# Side-chain changes at a nanobody interface with CheZ

The surface covered by this nanobody on the chemotaxis protein CheZ from Thioclava was largely helical. It combined a stretch rich in charged residues with nonpolar patches and loops nearer the C-terminus. Structures and effects on binding were all predicted computationally, not measured.

Target sequence: MQQQARRVPLADLTARVGRELEALARMSISLQRALSASGIDSSLAPQIIRELQSIDRISQSLEDLGVFVSTLAEQISPDLACDADPIFASLRLQDLADALDPQHFTEIETRASEGDVSWL

Starting nanobody: QVQLQESGGGLVQAGGSLRLSCAASGRTLSIDLMGWFRQAPGTEREFVAAINWSTGSTYYADSVKGRFTISIDKAKNTVYLQMNSLKPEDTAVYYCAALTIYYYGYTTDYWGQGTQVTVSS

Modelled complex:
């Protein structure tokens, strides 16, 4: 089967990394808001509260890295391609590898049918 | 982050043809699906057709299969809907849409402003 290395546009891969970093930043912010709304932080030790507050720096860093990578992707020539197989093989989280792969059909079609608006 | 602009709507006689265009701008490399929805007065918005931005795979609602063809020109960041054999029941506002699907199942969609298609008897 492996007749030729699977070629994927580098700009597409890079943009997908950027969008996932931005999405992780939004998830982290949503988690922080849920913790604050619950009132659970009023019963925690001060050093635990300080550690929870450091998540805000992580969120800001994820957002900045996401924007940086997304902007970088816009400057990559659309003609540049890379051998995607060794890149995806290096990842441990298969669901993340699937989301970064623009040619992963089944996951895209499944998620589209489960959104707020029925796609497909 | 993605802006969509439809064009090509109008009035056409039953049996006629019309081609809709939707130009995407902004961070278009993050799009997974592009497609078309339509909404007639007093009805819910319904899916018409979609295309996978990366692979070109196409999907159609049963009511339009064989009559409508969706296609993409990635160099122009534009998706087209060729509508043939139009019927009065195809009369609706047609909306271009784009979908981004993230690793953990979260989705974001983007919508155009809509273009009116009217099919007269």
């Amino acid at each position: 089967m492996q007749q030729q290395a699977r070629r994927v546009p580098l700009a597409d891969l890079t943009a997908r990394v950027g969008r996932e970093l931005e999405a992780l930043a939004r998830m982290s912010i949503s988690l922080q808001r849920a913790l604050s709304a619950s009132g659970i932080d009023s019963s925690l030790a001060p050093q635990i509260i300080r550690e929870l507050q450091s998540i805000d720096r992580i969120s800001q860093s994820l957002e900045d890295l996401g924007v940086f990578v997304s902007t970088l992707a816009e400057q990559i020539s659309p003609d540049l391609a890379c051998d995607a197989d060794p890149i995806f093989a290096s990842l441990r989280l298969q669901d993340l590898a699937d989301a970064l792969d623009p040619q992963h059909f089944t996951e895209i079609e499944t998620r589209a049918s489960e959104g707020d608006v029925s796609w497909l | 982050q993605v802006q969509l602009q439809e064009s090509g709507g109008g009035l056409v006689q039953a049996g006629g043809s019309l081609r809709l265009s939707c130009a995407a701008s902004g961070r278009t490399l993050s799009i997974d699906l592009m497609g078309w929805f339509r909404q007639a007065p007093g009805t819910e918005r319904e899916f018409v057709a979609a295309i996978n931005w990366s692979t070109g795979s196409t999907y159609y609602a049963d009511s339009v299969k064989g009559r409508f063809t969706i296609s993409i020109d990635k160099a122009k960041n534009t998706v087209y809907l060729q509508m043939n054999s139009l019927k009065p029941e195809d009369t609706a506002v047609y909306y271009c849409a784009a979908l981004t699907i993230y690793y953990y199942g979260y989705t974001t969609d983007y919508w155009g402003q809509g273009t009116q298609v009217t099919v007269s008897s």

Residues were numbered sequentially along each chain, without an antibody numbering scheme. Each variant was built on the running best, initially the starting nanobody.

## Contacts of the three CDR loops

The variant changing binder Asp32 to Pro and Ser54 to Asp was predicted to be an impaired binder. In CDR1, Asp32 had formed salt bridges with target Arg16 and Arg19, while Ser54 in CDR2 lay against target Pro102. The variant could not be placed reliably. Losing the charge pairing was a plausible cause, although the two changes were not separated.

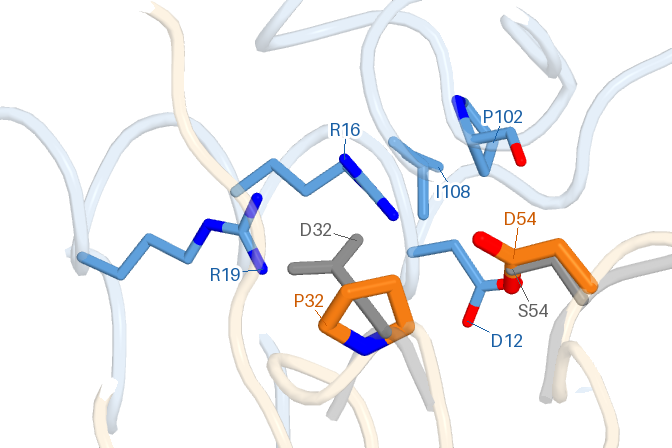
Binder Asp32 to Pro and Ser54 to Asp, overlaid on the earlier pose near target Arg16, Arg19 and Pro102, with old side chains gray, new ones orange and target residues blue. Only one of the repeated predictions is pictured each time, with dashes for its possible hydrogen bonds; only those that persist from model to model count as bonds in the text.

Against the target, the binder Leu33 to Asp variant was predicted to perform worse than the running best. This CDR1 leucine had rested on target Ile108 and Trp119. No dependable pose emerged with aspartate, probably because a carboxylate is costly to bury against nonpolar side chains.

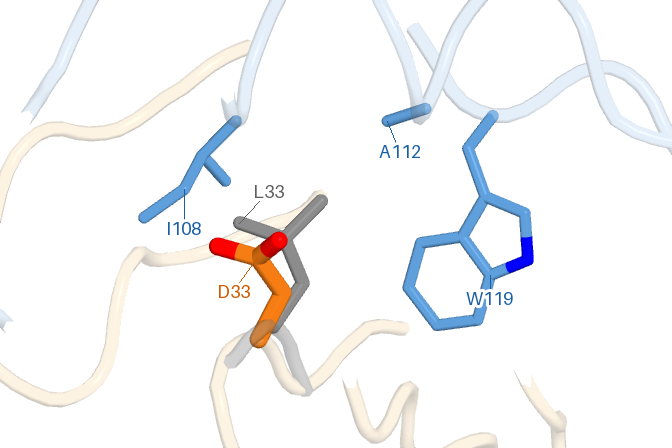
Binder Leu33 to Asp, overlaid on the earlier pose beside target Ile108 and Trp119.

Changing binder Tyr102 to Gly in CDR3 was computed to be roughly binding-neutral. The tyrosine had contacted target Arg19, Glu20 and Ala23 and hydrogen-bonded to Arg26, whereas glycine only grazed Arg19, Glu20 and Ala99. The ring apparently contributed less than its contacts suggested. Tyrosine was retained.

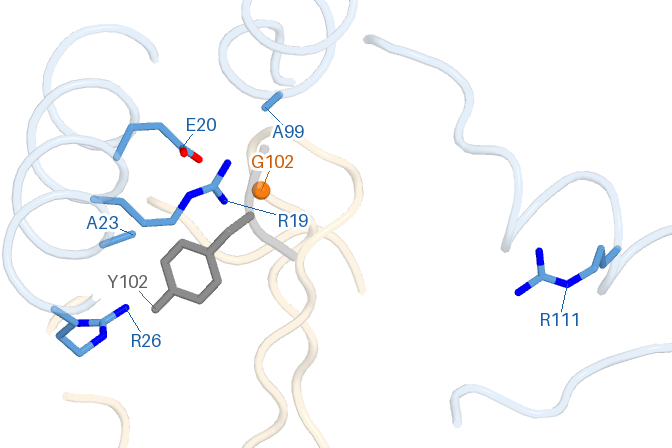
Binder Tyr102 to Gly near target Arg19, Glu20, Ala23 and Arg26.

The variant with binder Arg27 to Tyr and Gly105 to Trp, set against the running best, was a weaker predicted binder. Arg27 in CDR1 had made a salt bridge with target Glu22, and Gly105 in CDR3 had no persistent contact. The new pose was uncertain. Either the missing positive charge or the added bulk in CDR3 could have been responsible.

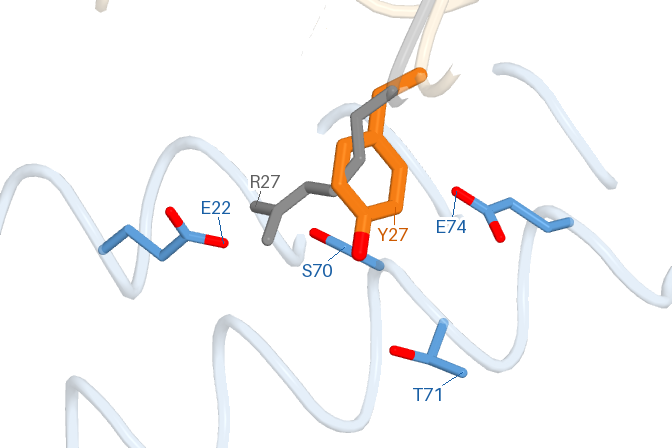
Binder Arg27 to Tyr near target Glu22 and Ser70.

For binder Ala98 to Pro, the predicted verdict was impaired binding. The alanine, near the start of CDR3, made no lasting contact with the target, so lost contacts did not explain why the pose became unreliable. Proline restricts the backbone and lacks an amide hydrogen, which may have distorted the loop.

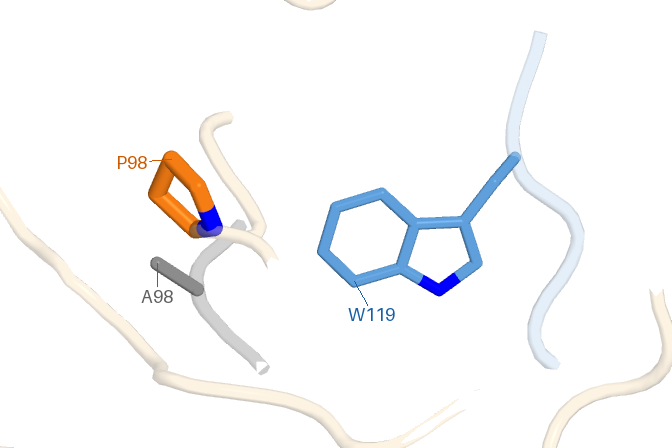
Binder Ala98 to Pro, shown with target Trp119.

The binder Tyr103 to Lys variant performed worse than the running best in the prediction. The CDR3 tyrosine had packed against target Asp95 and Leu96, with a backbone hydrogen bond to Glu20. Despite those acidic neighbours, lysine yielded no well-defined complex, suggesting that the ring's broad surface mattered more than a complementary charge.

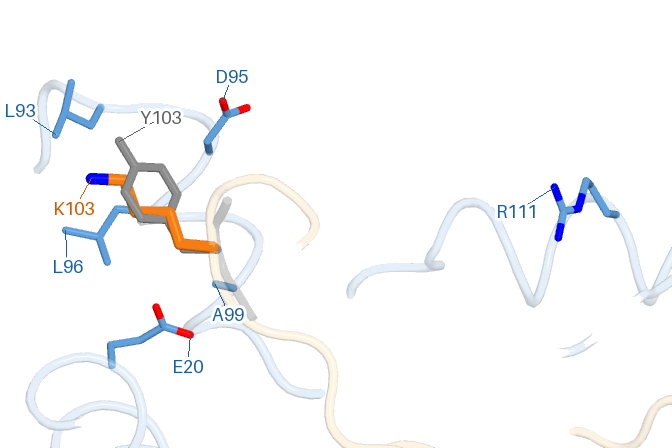
Binder Tyr103 to Lys near target Glu20, Asp95 and Leu96.

Changing binder Leu99 to Trp and Gly105 to Leu was a predicted loss for binding. Leu99 in CDR3 had lain against target Trp119, while Gly105 had no stable partner. The variant's placement was unresolved. Both changes added bulk, and crowding at either site was possible.

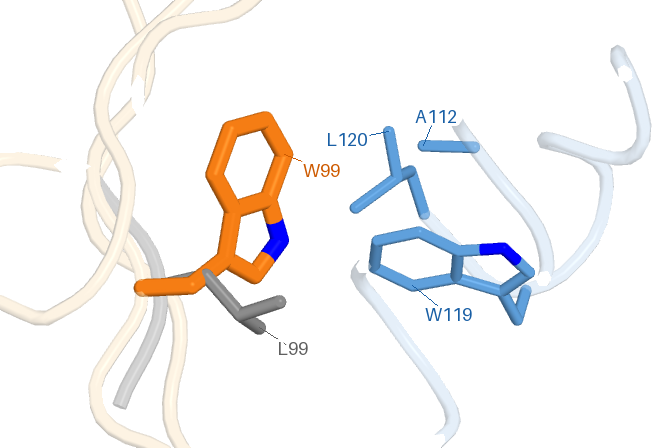
Binder Leu99 to Trp near target Trp119 and Leu120.

Compared with the running best, the binder Tyr102 to Trp variant was expected to bind more weakly. The tyrosine's fit along target Arg19, Glu20, Ala23 and Arg26 gave way to an uncertain pose. Since glycine had been tolerated here, the larger ring was a likelier cause than the loss of tyrosine's hydrogen bond.

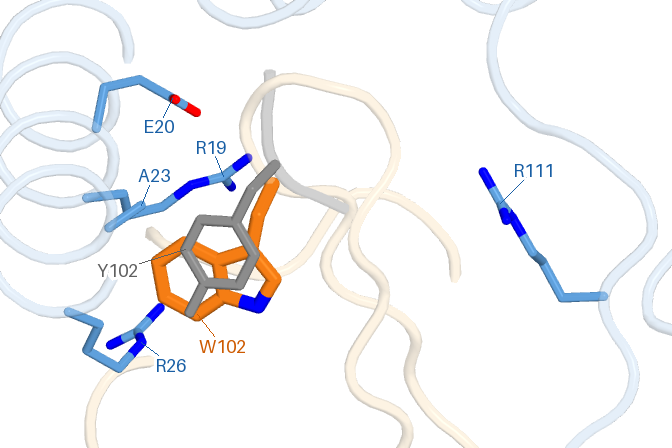
Binder Tyr102 to Trp near target Arg19, Glu20, Ala23 and Arg26.

The variant changing binder Thr55 to Tyr and Leu99 to Phe was also modelled as an impaired binder. Thr55 in CDR2 had touched target Gln103 and Phe105, and Leu99 had touched Trp119. No trustworthy pose was obtained. An aromatic residue at position 99 had again accompanied a predicted loss, but never as the sole change.

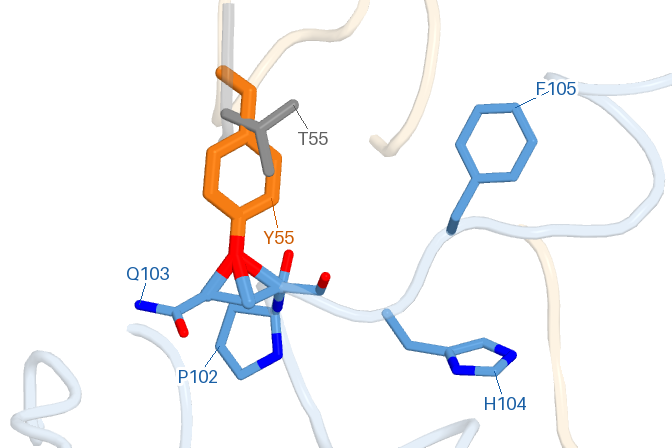
Binder Thr55 to Tyr beside the target loop from Pro102 to Phe105.

## CDR1 and its surroundings

Against the target, the binder Met34 to Ser variant was predicted to outperform the running best, and replaced it. Both methionine and serine only brushed target Trp119, and binder Leu29 lost its contact with target Ala11. The contacts did not account for the gain. The smaller side chain may have let CDR1 settle differently.

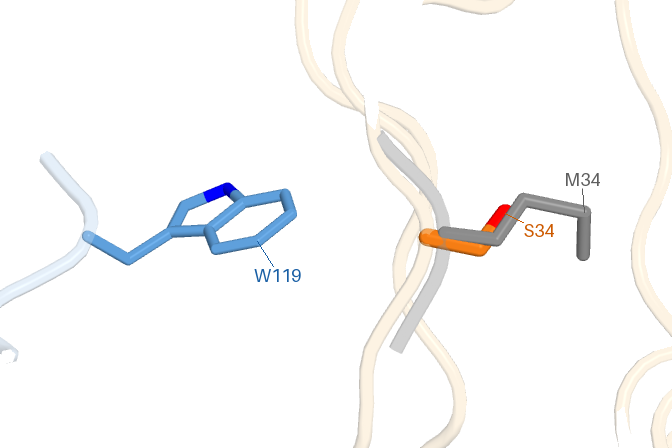
Binder Met34 to Ser, shown with target Trp119.

Changing binder Ser34 to Tyr and Ser54 to Glu was a large predicted loss for binding. The serines had lain at the edge of target Trp119 and against target Pro102, respectively, and the variant had no reliable pose. Tyrosine may have crowded position 34. Alternatively, position 54 may disfavour an acid, although aspartate there had also been tested only in combination.

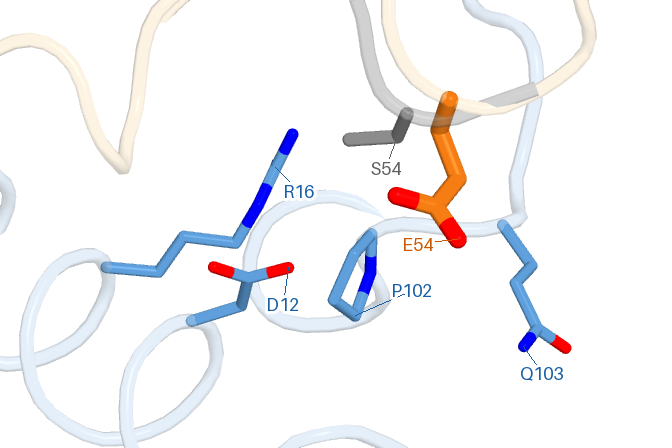
Binder Ser54 to Glu near target Asp12, Arg16 and Pro102.

The binder Leu33 to Lys variant, set against the running best, was a far weaker predicted binder. Leucine now contacted target Ile108, Glu109 and Trp119. Although lysine might have paired with Glu109, no convincing complex formed in the model. With both charges disfavoured, the site appeared to need a nonpolar side chain.

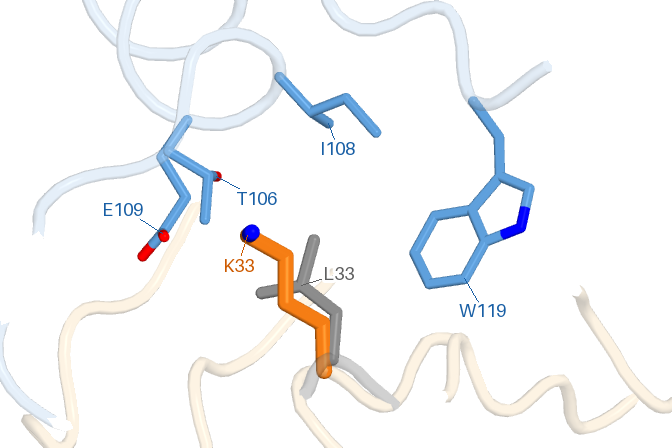
Binder Leu33 to Lys, overlaid on the earlier pose near target Ile108, Glu109 and Trp119.

For binder Ser30 to Asn, the predicted verdict was improved binding, and the change was carried forward. In the running best, this CDR1 serine had made only a backbone hydrogen bond to target Arg19. Asparagine kept that bond and also packed against the arginine, probably because its longer, still polar side chain covered more of this charged surface.

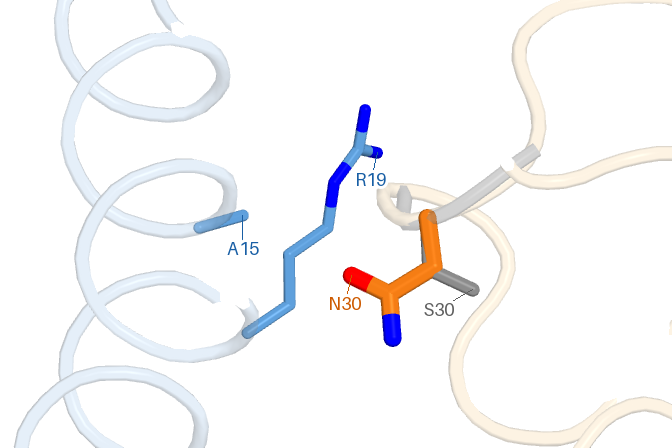
Binder Ser30 to Asn beside target Ala15 and Arg19.

## Charged target residues and neighbouring sites

The variant with binder Ser57 to Arg and Leu99 to Val was computed to perform better than the running best, and both changes were kept. Ser57 in CDR2 had scarcely reached target Glu109. Arginine formed a salt bridge with it, lay against Phe105 and hydrogen-bonded to the backbone of Gln103 and His104. Valine preserved leucine's contact with target Trp119. Arginine's reach and charge offered a plausible explanation, but neither change was tested alone.

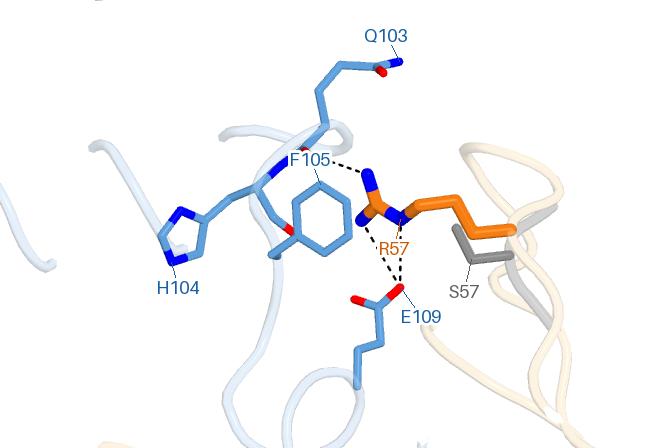
Binder Ser57 to Arg near target Gln103, His104, Phe105 and Glu109.

Changing binder Trp53 to Arg and Tyr104 to Gly was a predicted gain for binding, and this variant became the running best. Trp53 in CDR2 had no consistent partner, whereas arginine formed a salt bridge with target Asp12. In CDR3, glycine gave up the tyrosine's contact with target Met27. The new charge pair may have outweighed that loss, or glycine may have relaxed the loop; their contributions were not separated.

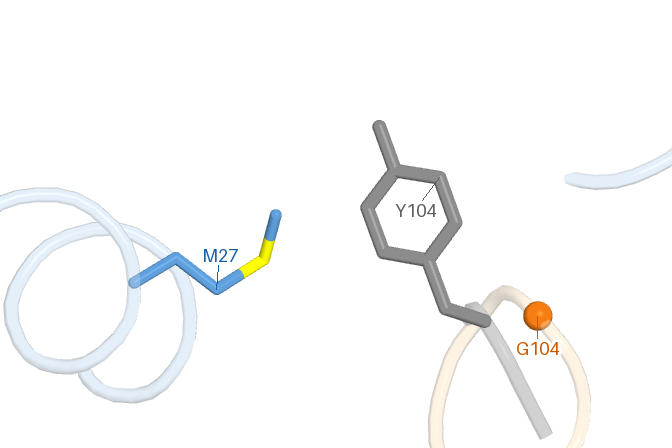
Binder Tyr104 to Gly, shown with target Met27.

Relative to the running best, the binder Asp32 to His variant was predicted to bind far more weakly. The salt bridges to target Arg16 and Arg19 disappeared, and histidine instead contacted Thr106 and hydrogen-bonded to Glu109. Binder Ala97 gained a contact with target Trp119, but binder Asn30 lost its backbone bond to Arg19 and binder Arg57 its salt bridge to Glu109. This single change suggested that the aspartate held the wider interface in register, consistent with the earlier proline variant.

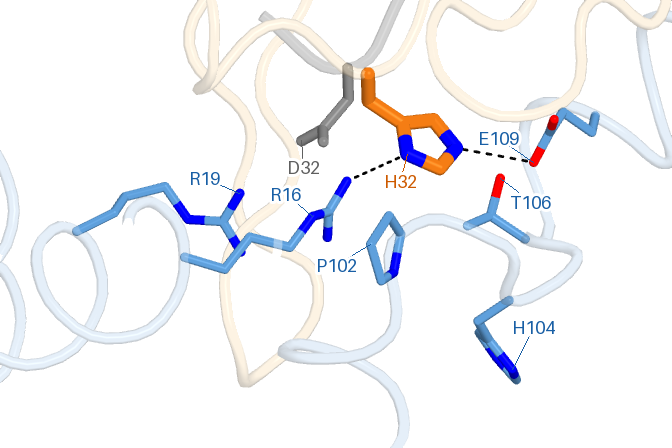
Binder Asp32 to His among target Arg16, Arg19, Thr106 and Glu109.

## The assembled interface

The best design overall carried Ser30 to Asn, Met34 to Ser, Trp53 to Arg, Ser57 to Arg, Leu99 to Val and Tyr104 to Gly. It was predicted to bind far better than the starting nanobody, with a confidently modelled interface.

Best design: QVQLQESGGGLVQAGGSLRLSCAASGRTLNIDLSGWFRQAPGTEREFVAAINRSTGRTYYADSVKGRFTISIDKAKNTVYLQMNSLKPEDTAVYYCAAVTIYYGGYTTDYWGQGTQVTVSS

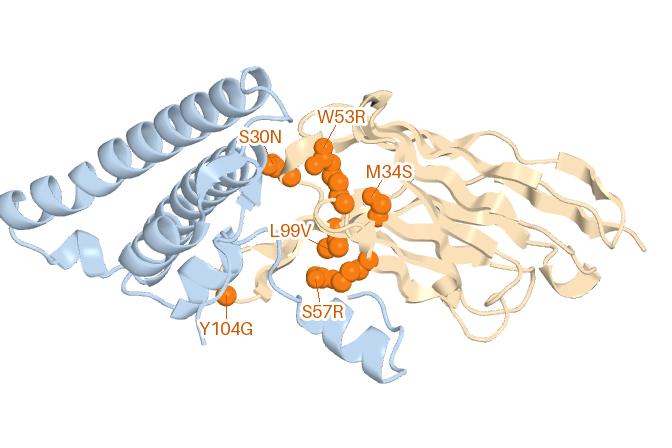
The whole final complex, with the target pale blue, the binder pale orange and side chains that differ from the start as orange spheres.

The predictions favoured charge complementarity centred on an aspartate at binder position 32, facing target Arg16 and Arg19, with asparagine at 30 alongside. Binder arginines at 27, 53 and 57 paired with target Glu22, Asp12 and Glu109, respectively, although none was tested in isolation. Nonpolar packing was favoured elsewhere: binder Leu33 on target Ile108 and Trp119, a compact aliphatic residue at binder 99 on Trp119, and binder Tyr103 on target Asp95 and Leu96. A small serine suited binder position 34, and position 102 accepted tyrosine or glycine.

The predictions argued against removing the acid at binder position 32, placing a charge at 33, or introducing proline at 98, tryptophan at 102 or lysine at 103. On the weaker evidence of paired changes, they also disfavoured acids at 54, aromatic rings at 27, 34, 55 and 99, and bulky side chains at 105.